# Mutating a nanobody against an HPt domain-containing protein

The target is an HPt domain-containing protein from Planctomycetota.

Target sequence: MNAKSDMSKLSSEQRQRFASAIERVGDDEDILIVLAEMASEDAPVLMKKLEGEISNGFFDAAAQTAHALKGLLSTFETGEPVEGLQSLIDSARQGDEKETTQLFNSLKPELLNLVDLVSQLP

Starting nanobody, numbered sequentially rather than by an antibody scheme: DVQLVESGGGLVQAGGSLRLSCAASGFTFDDVFDYWGRQAPGKGREWVSGIMWAGGTKAYASSVKGRFTISRDNAKNTLYLQMNNLKPEDTALYYCARFTYDDDDDGIEIEIHWGQGTQVTVSS

The predicted pose of the binder on its target:
């Protein structure tokens, strides 16, 4: 039925992958879809900003950006790689250049994969 | 204790405007997402507009786009909905919701906090 296409747009695979996220938003797939649309706009911008801040040694700013990214993505995933952003935040707050860079490089591919999955939601 | 309190509802003629407020208090968690929903008599809940904490991206239901504007004043911990060019079909109980997260020993938890709502009635 076309009138319910937004609620029915999630594939079986997507519904399974994001089952916990759907539950966290009160079993409201329409809300999850809205959040995914908004996150798909914001997350790539935050990822690029975070990478630049780490590369330029702006570790206090990097901690703030990583915290924002963690909050934004936590709706969709509460485990890795989102959970690992806390270690990055802590390292950046200490000004630890080597560890912060290593943590970011380790997390980046997984974060990009998560953002891609979120962006595929209708 | 955590509380969301809406205000600004009332009776207005079609074509008029109202500004809703949602004041938040008692929060100790980080915000993720704030939104306005509404429920008209005899109908299910409908999301109206939302705003991301990170990045500030705003979204609107197609039925209100161009007429409603969501905004947020972080210093006052208050969410707003400016409603212009109101129509009788906008008549509903309007409520705000806030999604927060807490990262504790058991990992990240998302909590949804609800206001009680404020009535908007648009007469023709």
């Amino acid at each position: 039925m076309n009138a319910k296409s937004d609620m029915s747009k999630l594939s079986s695979e997507q519904r399974q992958r994001f089952a916990s996220a759907i539950e966290r938003v009160g079993d409201d797939e329409d809300i999850l879809i809205v959040l995914a649309e908004m996150a798909s706009e914001d997350a790539p911008v935050l990822m690029k900003k975070l990478e630049g801040e780490i590369s330029n040694g702006f570790f206090d700013a990097a901690a703030q950006t990583a915290h924002a990214l963690k909050g934004l993505l936590s709706t969709f995933e509460t485990g890795e790689p989102v959970e690992g952003l806390q270690s990055l935040i802590d390292s950046a707050r200490q000004g630890d250049e080597k560890e912060t860079t290593q943590l970011f490089n380790s997390l980046k591919p997984e974060l990009l994969n998560l953002v891609d999955l979120v962006s595929q939601l209708p | 204790d955590v509380q969301l309190v809406e205000s600004g509802g009332g009776l207005v003629q079609a074509g008029g405007s109202l500004r809703l407020s949602c004041a938040a208090s008692g929060f100790t968690f980080d915000d993720v997402f704030d939104y306005w929903g509404r429920q008209a008599p005899g109908k299910g809940r409908e999301w109206v507009s939302g705003i991301m904490w990170a990045g500030g991206t705003k979204a609107y239901a197609s039925s209100v786009k161009g007429r409603f504007t969501i905004s947020r004043d972080n210093a006052k911990n208050t969410l707003y909905l400016q409603m212009n060019n109101l129509k009788p079909e906008d008549t509903a109980l309007y409520y705000c919701a806030r999604f927060t997260y807490d990262d504790d020993d058991d990992g990240i938890e998302i909590e949804i906090h609800w206001g009680q709502g404020t009535q908007v009635t648009v007469s023709s």

All structures and binding effects here are computed, and none has been tested experimentally.

## Step 1: Position 108

Incorporating glutamine in place of the binder's Ile108 is predicted to reduce affinity. This CDR3 isoleucine rests against target Lys70, Ser74 and Thr78, whereas glutamine keeps only Lys70. A branched hydrocarbon probably covers this patch better than a flexible amide. The starting sequence remains the working design.

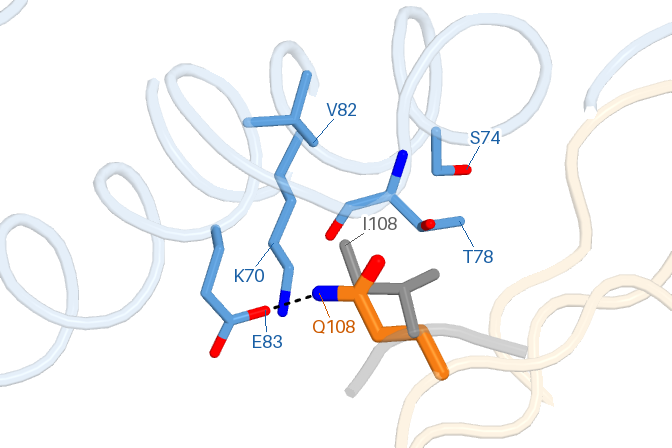
Glutamine (orange) in place of Ile108 (gray), with target residues in blue, including Lys70, Ser74 and Thr78. The close-ups each come from a single predicted structure, whose polar contacts are dashed; some don't hold up in repeat predictions, and the text doesn't count them.

## Step 2: Positions 32 and 108

With lysine in place of Val32 and asparagine in place of Ile108, predicted binding trails that of the working design. In CDR1, valine sits against target Gly71, which lysine only grazes. Asparagine keeps just target Thr78. Both mutations trade hydrophobic packing for polarity, so either could be responsible, and neither is kept.

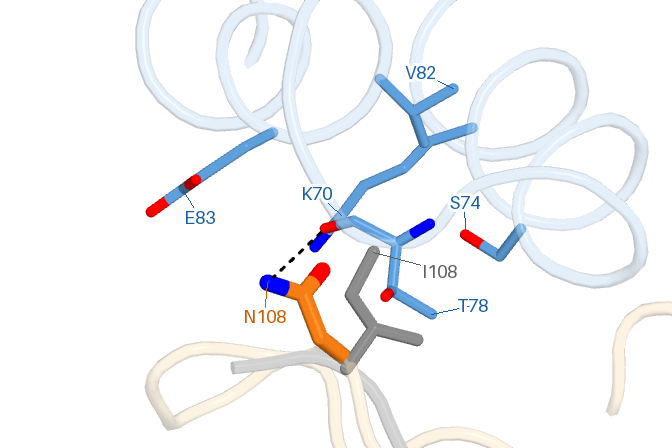
Asparagine in place of Ile108, with target Lys70, Ser74 and Thr78.

## Step 3: Position 30

Glutamate in place of the binder's Asp30 is modeled as roughly neutral. The longer CDR1 side chain preserves the hydrogen bond to target His67 and also leans against that residue. Either acid seems able to serve here, and aspartate stays.

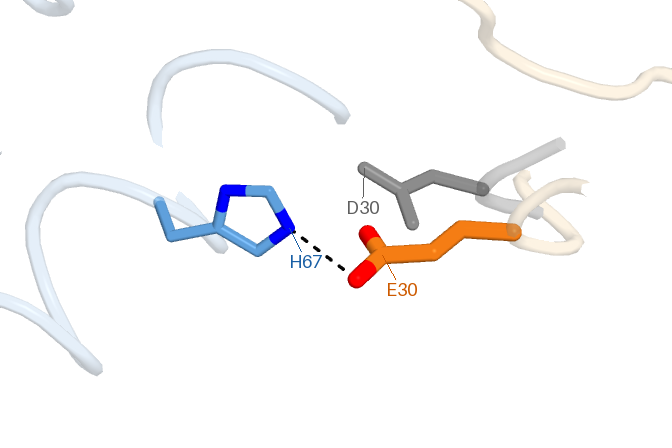
Glutamate in place of binder Asp30, with target His67.

## Step 4: Position 52

Putting tryptophan in place of Met52 is expected to leave affinity about the same. This CDR2 methionine touches target Leu35, Met38 and Ala39, while tryptophan touches Met38 and Leu72. Binder Trp53 gains contacts, but binder Val32 and Tyr101 lose target Gly71. The gains and losses may cancel, and methionine is retained.

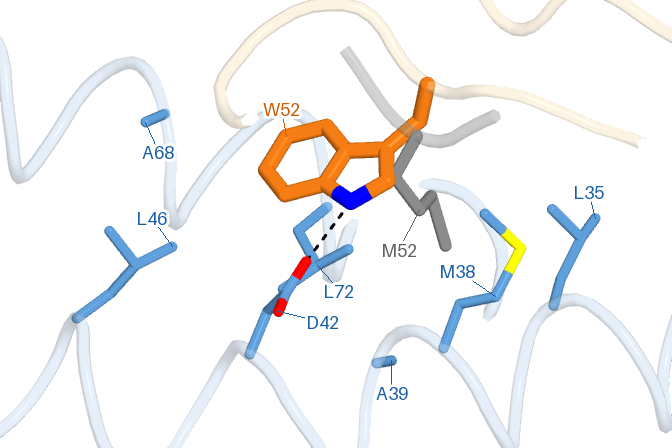
Tryptophan in place of Met52, with target Leu35, Met38, Ala39 and Leu72.

## Step 5: Position 101

With tryptophan in place of Tyr101, predicted binding far surpasses that of the working design. The CDR3 tyrosine contacts only target Gly71, but tryptophan spans His67, Lys70 and Gly71. Glycine leaves an open spot on a helix, and the broad indole plausibly covers it while reaching the neighboring side chains. Trp101 joins the working design.

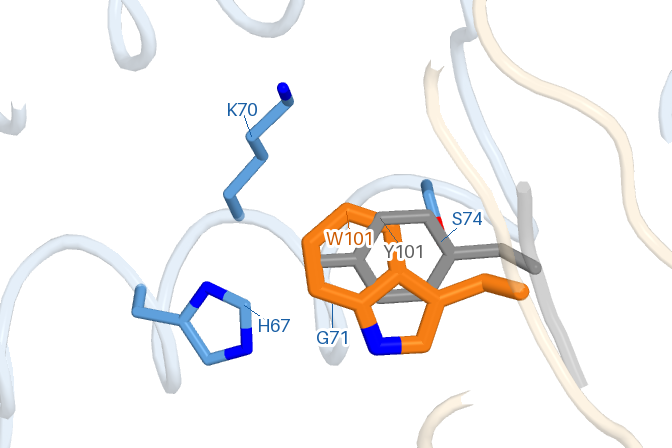
Tryptophan in place of Tyr101, with target His67, Lys70, Gly71 and Ser74.

## Step 6: Positions 55 and 58

Leucine in place of Gly55, together with threonine in place of Lys58, is computed to be favorable. Glycine hardly reaches target Asp42, whereas leucine settles against Asp42, Val45 and Leu46. Position 58 only brushes target Met38 with either side chain. The new hydrophobic contact is a plausible explanation, but these CDR2 mutations are not tried separately, so neither can take the credit. Both carry forward.

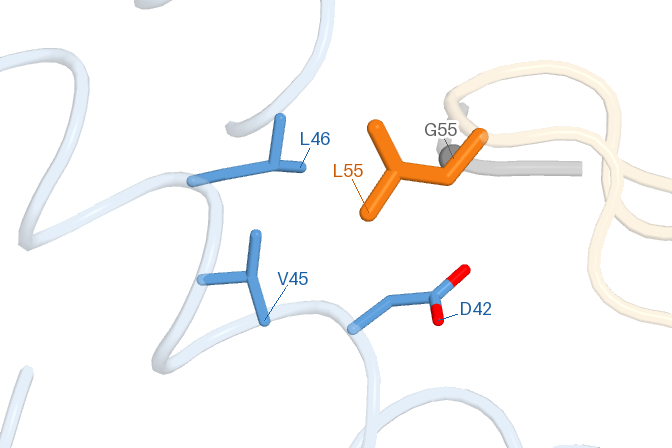
Leucine in place of Gly55, with target Asp42, Val45 and Leu46.

## Step 7: Position 32

Introducing serine in place of Val32 is predicted to reduce affinity sharply. Valine lies against target Gly71, while serine finds no lasting contact. Hydrogen bonds shift elsewhere, and binder Met52 and Phe99 both lose target Leu35. New polar contacts apparently cannot make up for the lost nonpolar packing, so valine stays.

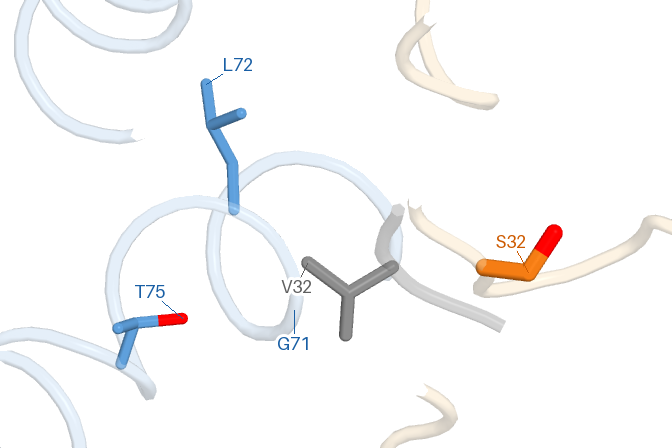
Serine in place of Val32, with target Gly71, Leu72 and Thr75.

## Step 8: Position 52

With serine in place of Met52, modeled binding surpasses that of the working design. Methionine at this point touches target Leu35, Met38 and Leu72. Serine keeps Met38 and hydrogen-bonds to target Asp42. Meanwhile, binder Val32 and Phe33 both gain target Leu72, and Phe33 also reaches target Thr75. The small hydroxyl side chain may satisfy the acid while letting CDR1 pack more closely. Ser52 is adopted.

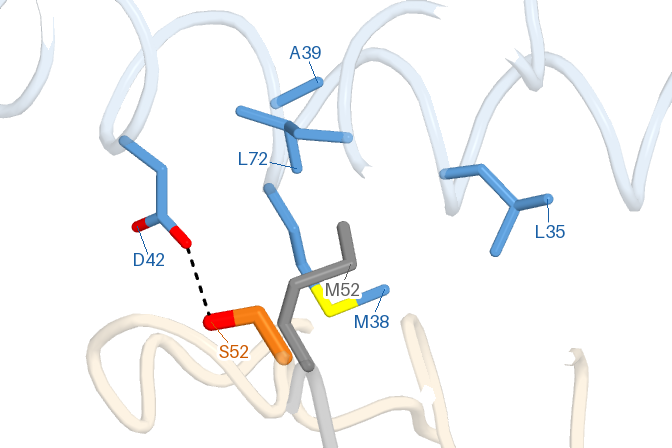
Serine in place of Met52, with target Leu35, Met38, Asp42 and Leu72.

## Step 9: Positions 55 and 57

Tyrosine in place of Leu55, paired with proline in place of Thr57, is predicted to be strongly unfavorable. Tyrosine meets the same target residues as leucine. Proline stays against target Met38 and Glu41 and touches Asp42, but lacks threonine's hydrogen bond to that acid. The missing bond, a constrained CDR2 backbone or the bulkier ring could each contribute. Both mutations are dropped.

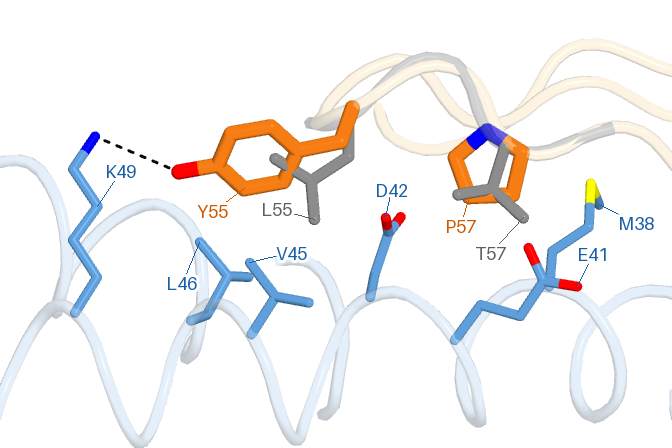
Tyrosine in place of Leu55 and proline in place of Thr57, with target Met38, Glu41, Asp42, Val45 and Leu46.

## Step 10: Positions 99 and 110

Incorporating leucine in place of Phe99 and valine in place of Ile110 is not expected to alter affinity appreciably. Position 99 exchanges target Val25, Ile31 and Leu35 for Thr75, while position 110 gives up target Thr75 and keeps Arg24 and Ser74. The contacts do not explain why shrinking both CDR3 residues is tolerated. The working design is unchanged.

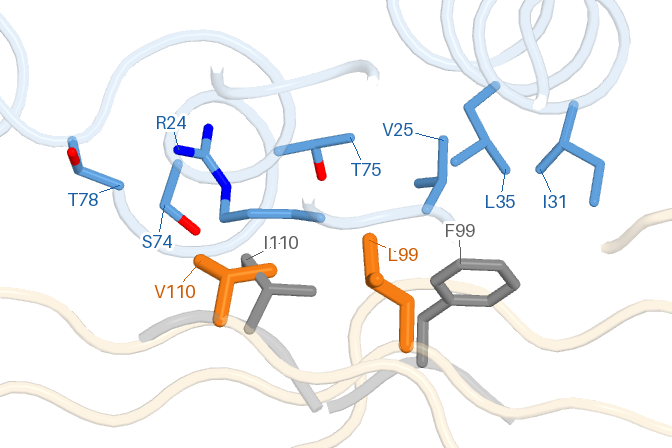
Leucine in place of Phe99 and valine in place of Ile110, with target Arg24, Val25, Ile31, Leu35, Ser74 and Thr75.

## Step 11: Position 110

With leucine in place of Ile110, computed binding resembles that of the working design. Leucine holds on to target Arg24 but loses Ser74 and Thr75. As with valine, this suggests some freedom in the shape of the aliphatic side chain. Isoleucine remains.

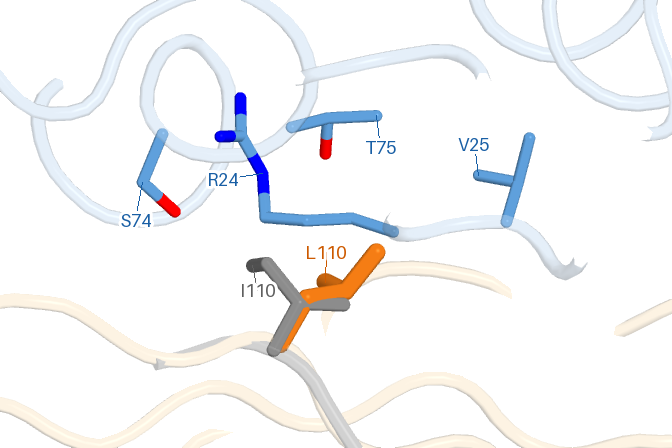
Leucine in place of Ile110, with target Arg24, Val25, Ser74 and Thr75.

## Step 12: Position 50

Glutamate in place of Gly50 is modeled as highly unfavorable. This CDR2 glycine scarcely meets target Val34 and Met38. Glutamate presses on both, but binder Tyr35 loses target Ile31 and Val34. The likely costs are a charge buried against nonpolar residues and a crowded neighbor. Glycine is kept.

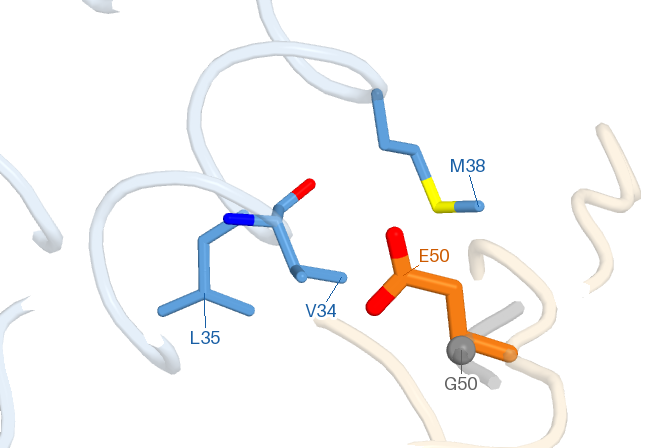
Glutamate in place of Gly50, with target Val34, Leu35 and Met38.

## Step 13: Positions 50 and 52

Combining isoleucine in place of Gly50 with arginine in place of Ser52 is predicted to reduce affinity greatly. Isoleucine contacts target Val34, Leu35 and Met38. Arginine reaches target Leu72 without reproducing serine's hydrogen bond to Asp42, and binder Val32 and Phe33 both lose Leu72. Added bulk may be displacing CDR1, though each mutation's share is unknown. Neither carries forward.

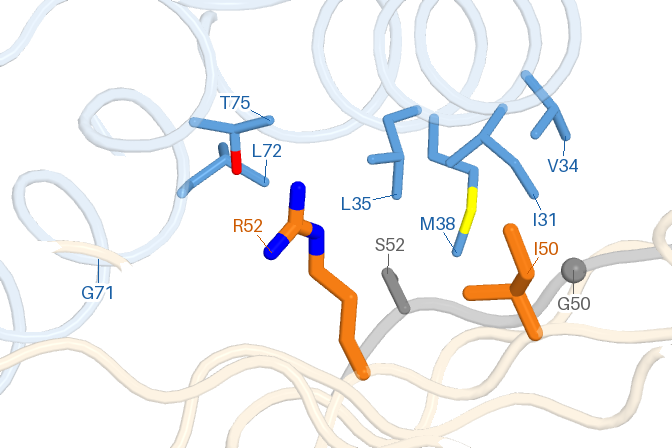
Isoleucine in place of Gly50 and arginine in place of Ser52, with target Val34, Leu35, Met38 and Leu72.

## Step 14: Position 33

With isoleucine in place of Phe33, predicted binding falls behind that of the working design. The CDR1 ring bridges target Leu35 and Met38 on one helical stretch and Leu72 and Thr75 on another. Isoleucine reaches only the first pair, suggesting that reach matters as well as hydrophobicity. Phenylalanine stays.

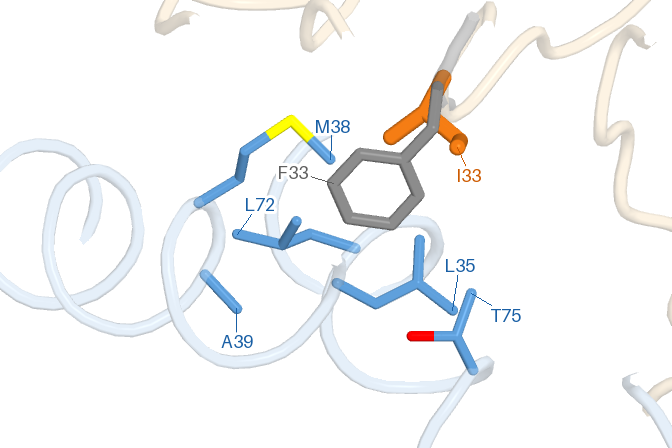
Isoleucine in place of Phe33, with target Leu35, Met38, Leu72 and Thr75.

## Step 15: Position 52

Phenylalanine in place of Ser52 is computed to be very unfavorable. The ring touches target Leu35, Met38, Ala39, Asp42 and Leu72, yet the hydrogen bond to Asp42 disappears, along with the CDR1 contacts gained in step 8. Tryptophan may have looked harmless in step 4 because methionine also lacks those advantages. Serine is retained.

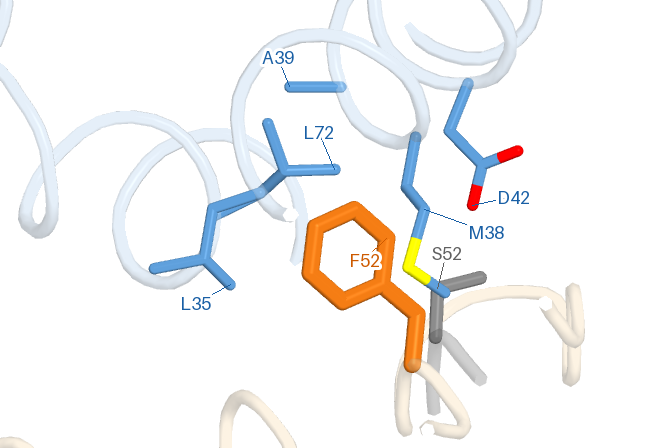
Phenylalanine in place of Ser52, with target Leu35, Met38, Ala39, Asp42 and Leu72.

## The resulting design

The best design has serine in place of Met52, leucine in place of Gly55, threonine in place of Lys58 and tryptophan in place of Tyr101. It is predicted to bind far better than the starting nanobody, with a confidently modeled interface.

Final sequence: DVQLVESGGGLVQAGGSLRLSCAASGFTFDDVFDYWGRQAPGKGREWVSGISWALGTTAYASSVKGRFTISRDNAKNTLYLQMNNLKPEDTALYYCARFTWDDDDDGIEIEIHWGQGTQVTVSS

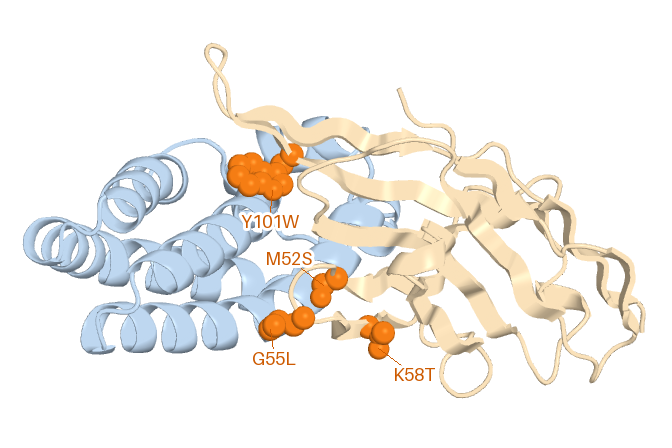
The whole final complex, with the target pale blue, the binder pale orange and the side chains that differ from the start as orange spheres.

## What this target wants

The predictions favor two well-placed aromatics on the binder: Trp101 across target His67, Lys70 and Gly71, and Phe33 linking target Leu35 and Met38 to Leu72 and Thr75. They also favor branched hydrophobic residues at binder positions 32 and 108.

Around target Asp42, the preferred arrangement has hydrogen bonds from binder Ser52 and Thr57, with Leu55 against target Val45 and Leu46, although the evidence for positions 55 and 57 comes only from paired mutations. Binder positions 30, 99 and 110 appear to tolerate conservative changes, with 99 tried only in a pair.

The models argue against polar replacements at 32 and 108, the tyrosine and proline pair at 55 and 57, and larger residues in place of Gly50 or Ser52. At those two small positions, extra bulk gains contacts of its own while neighboring residues lose theirs, and predicted binding falls steeply.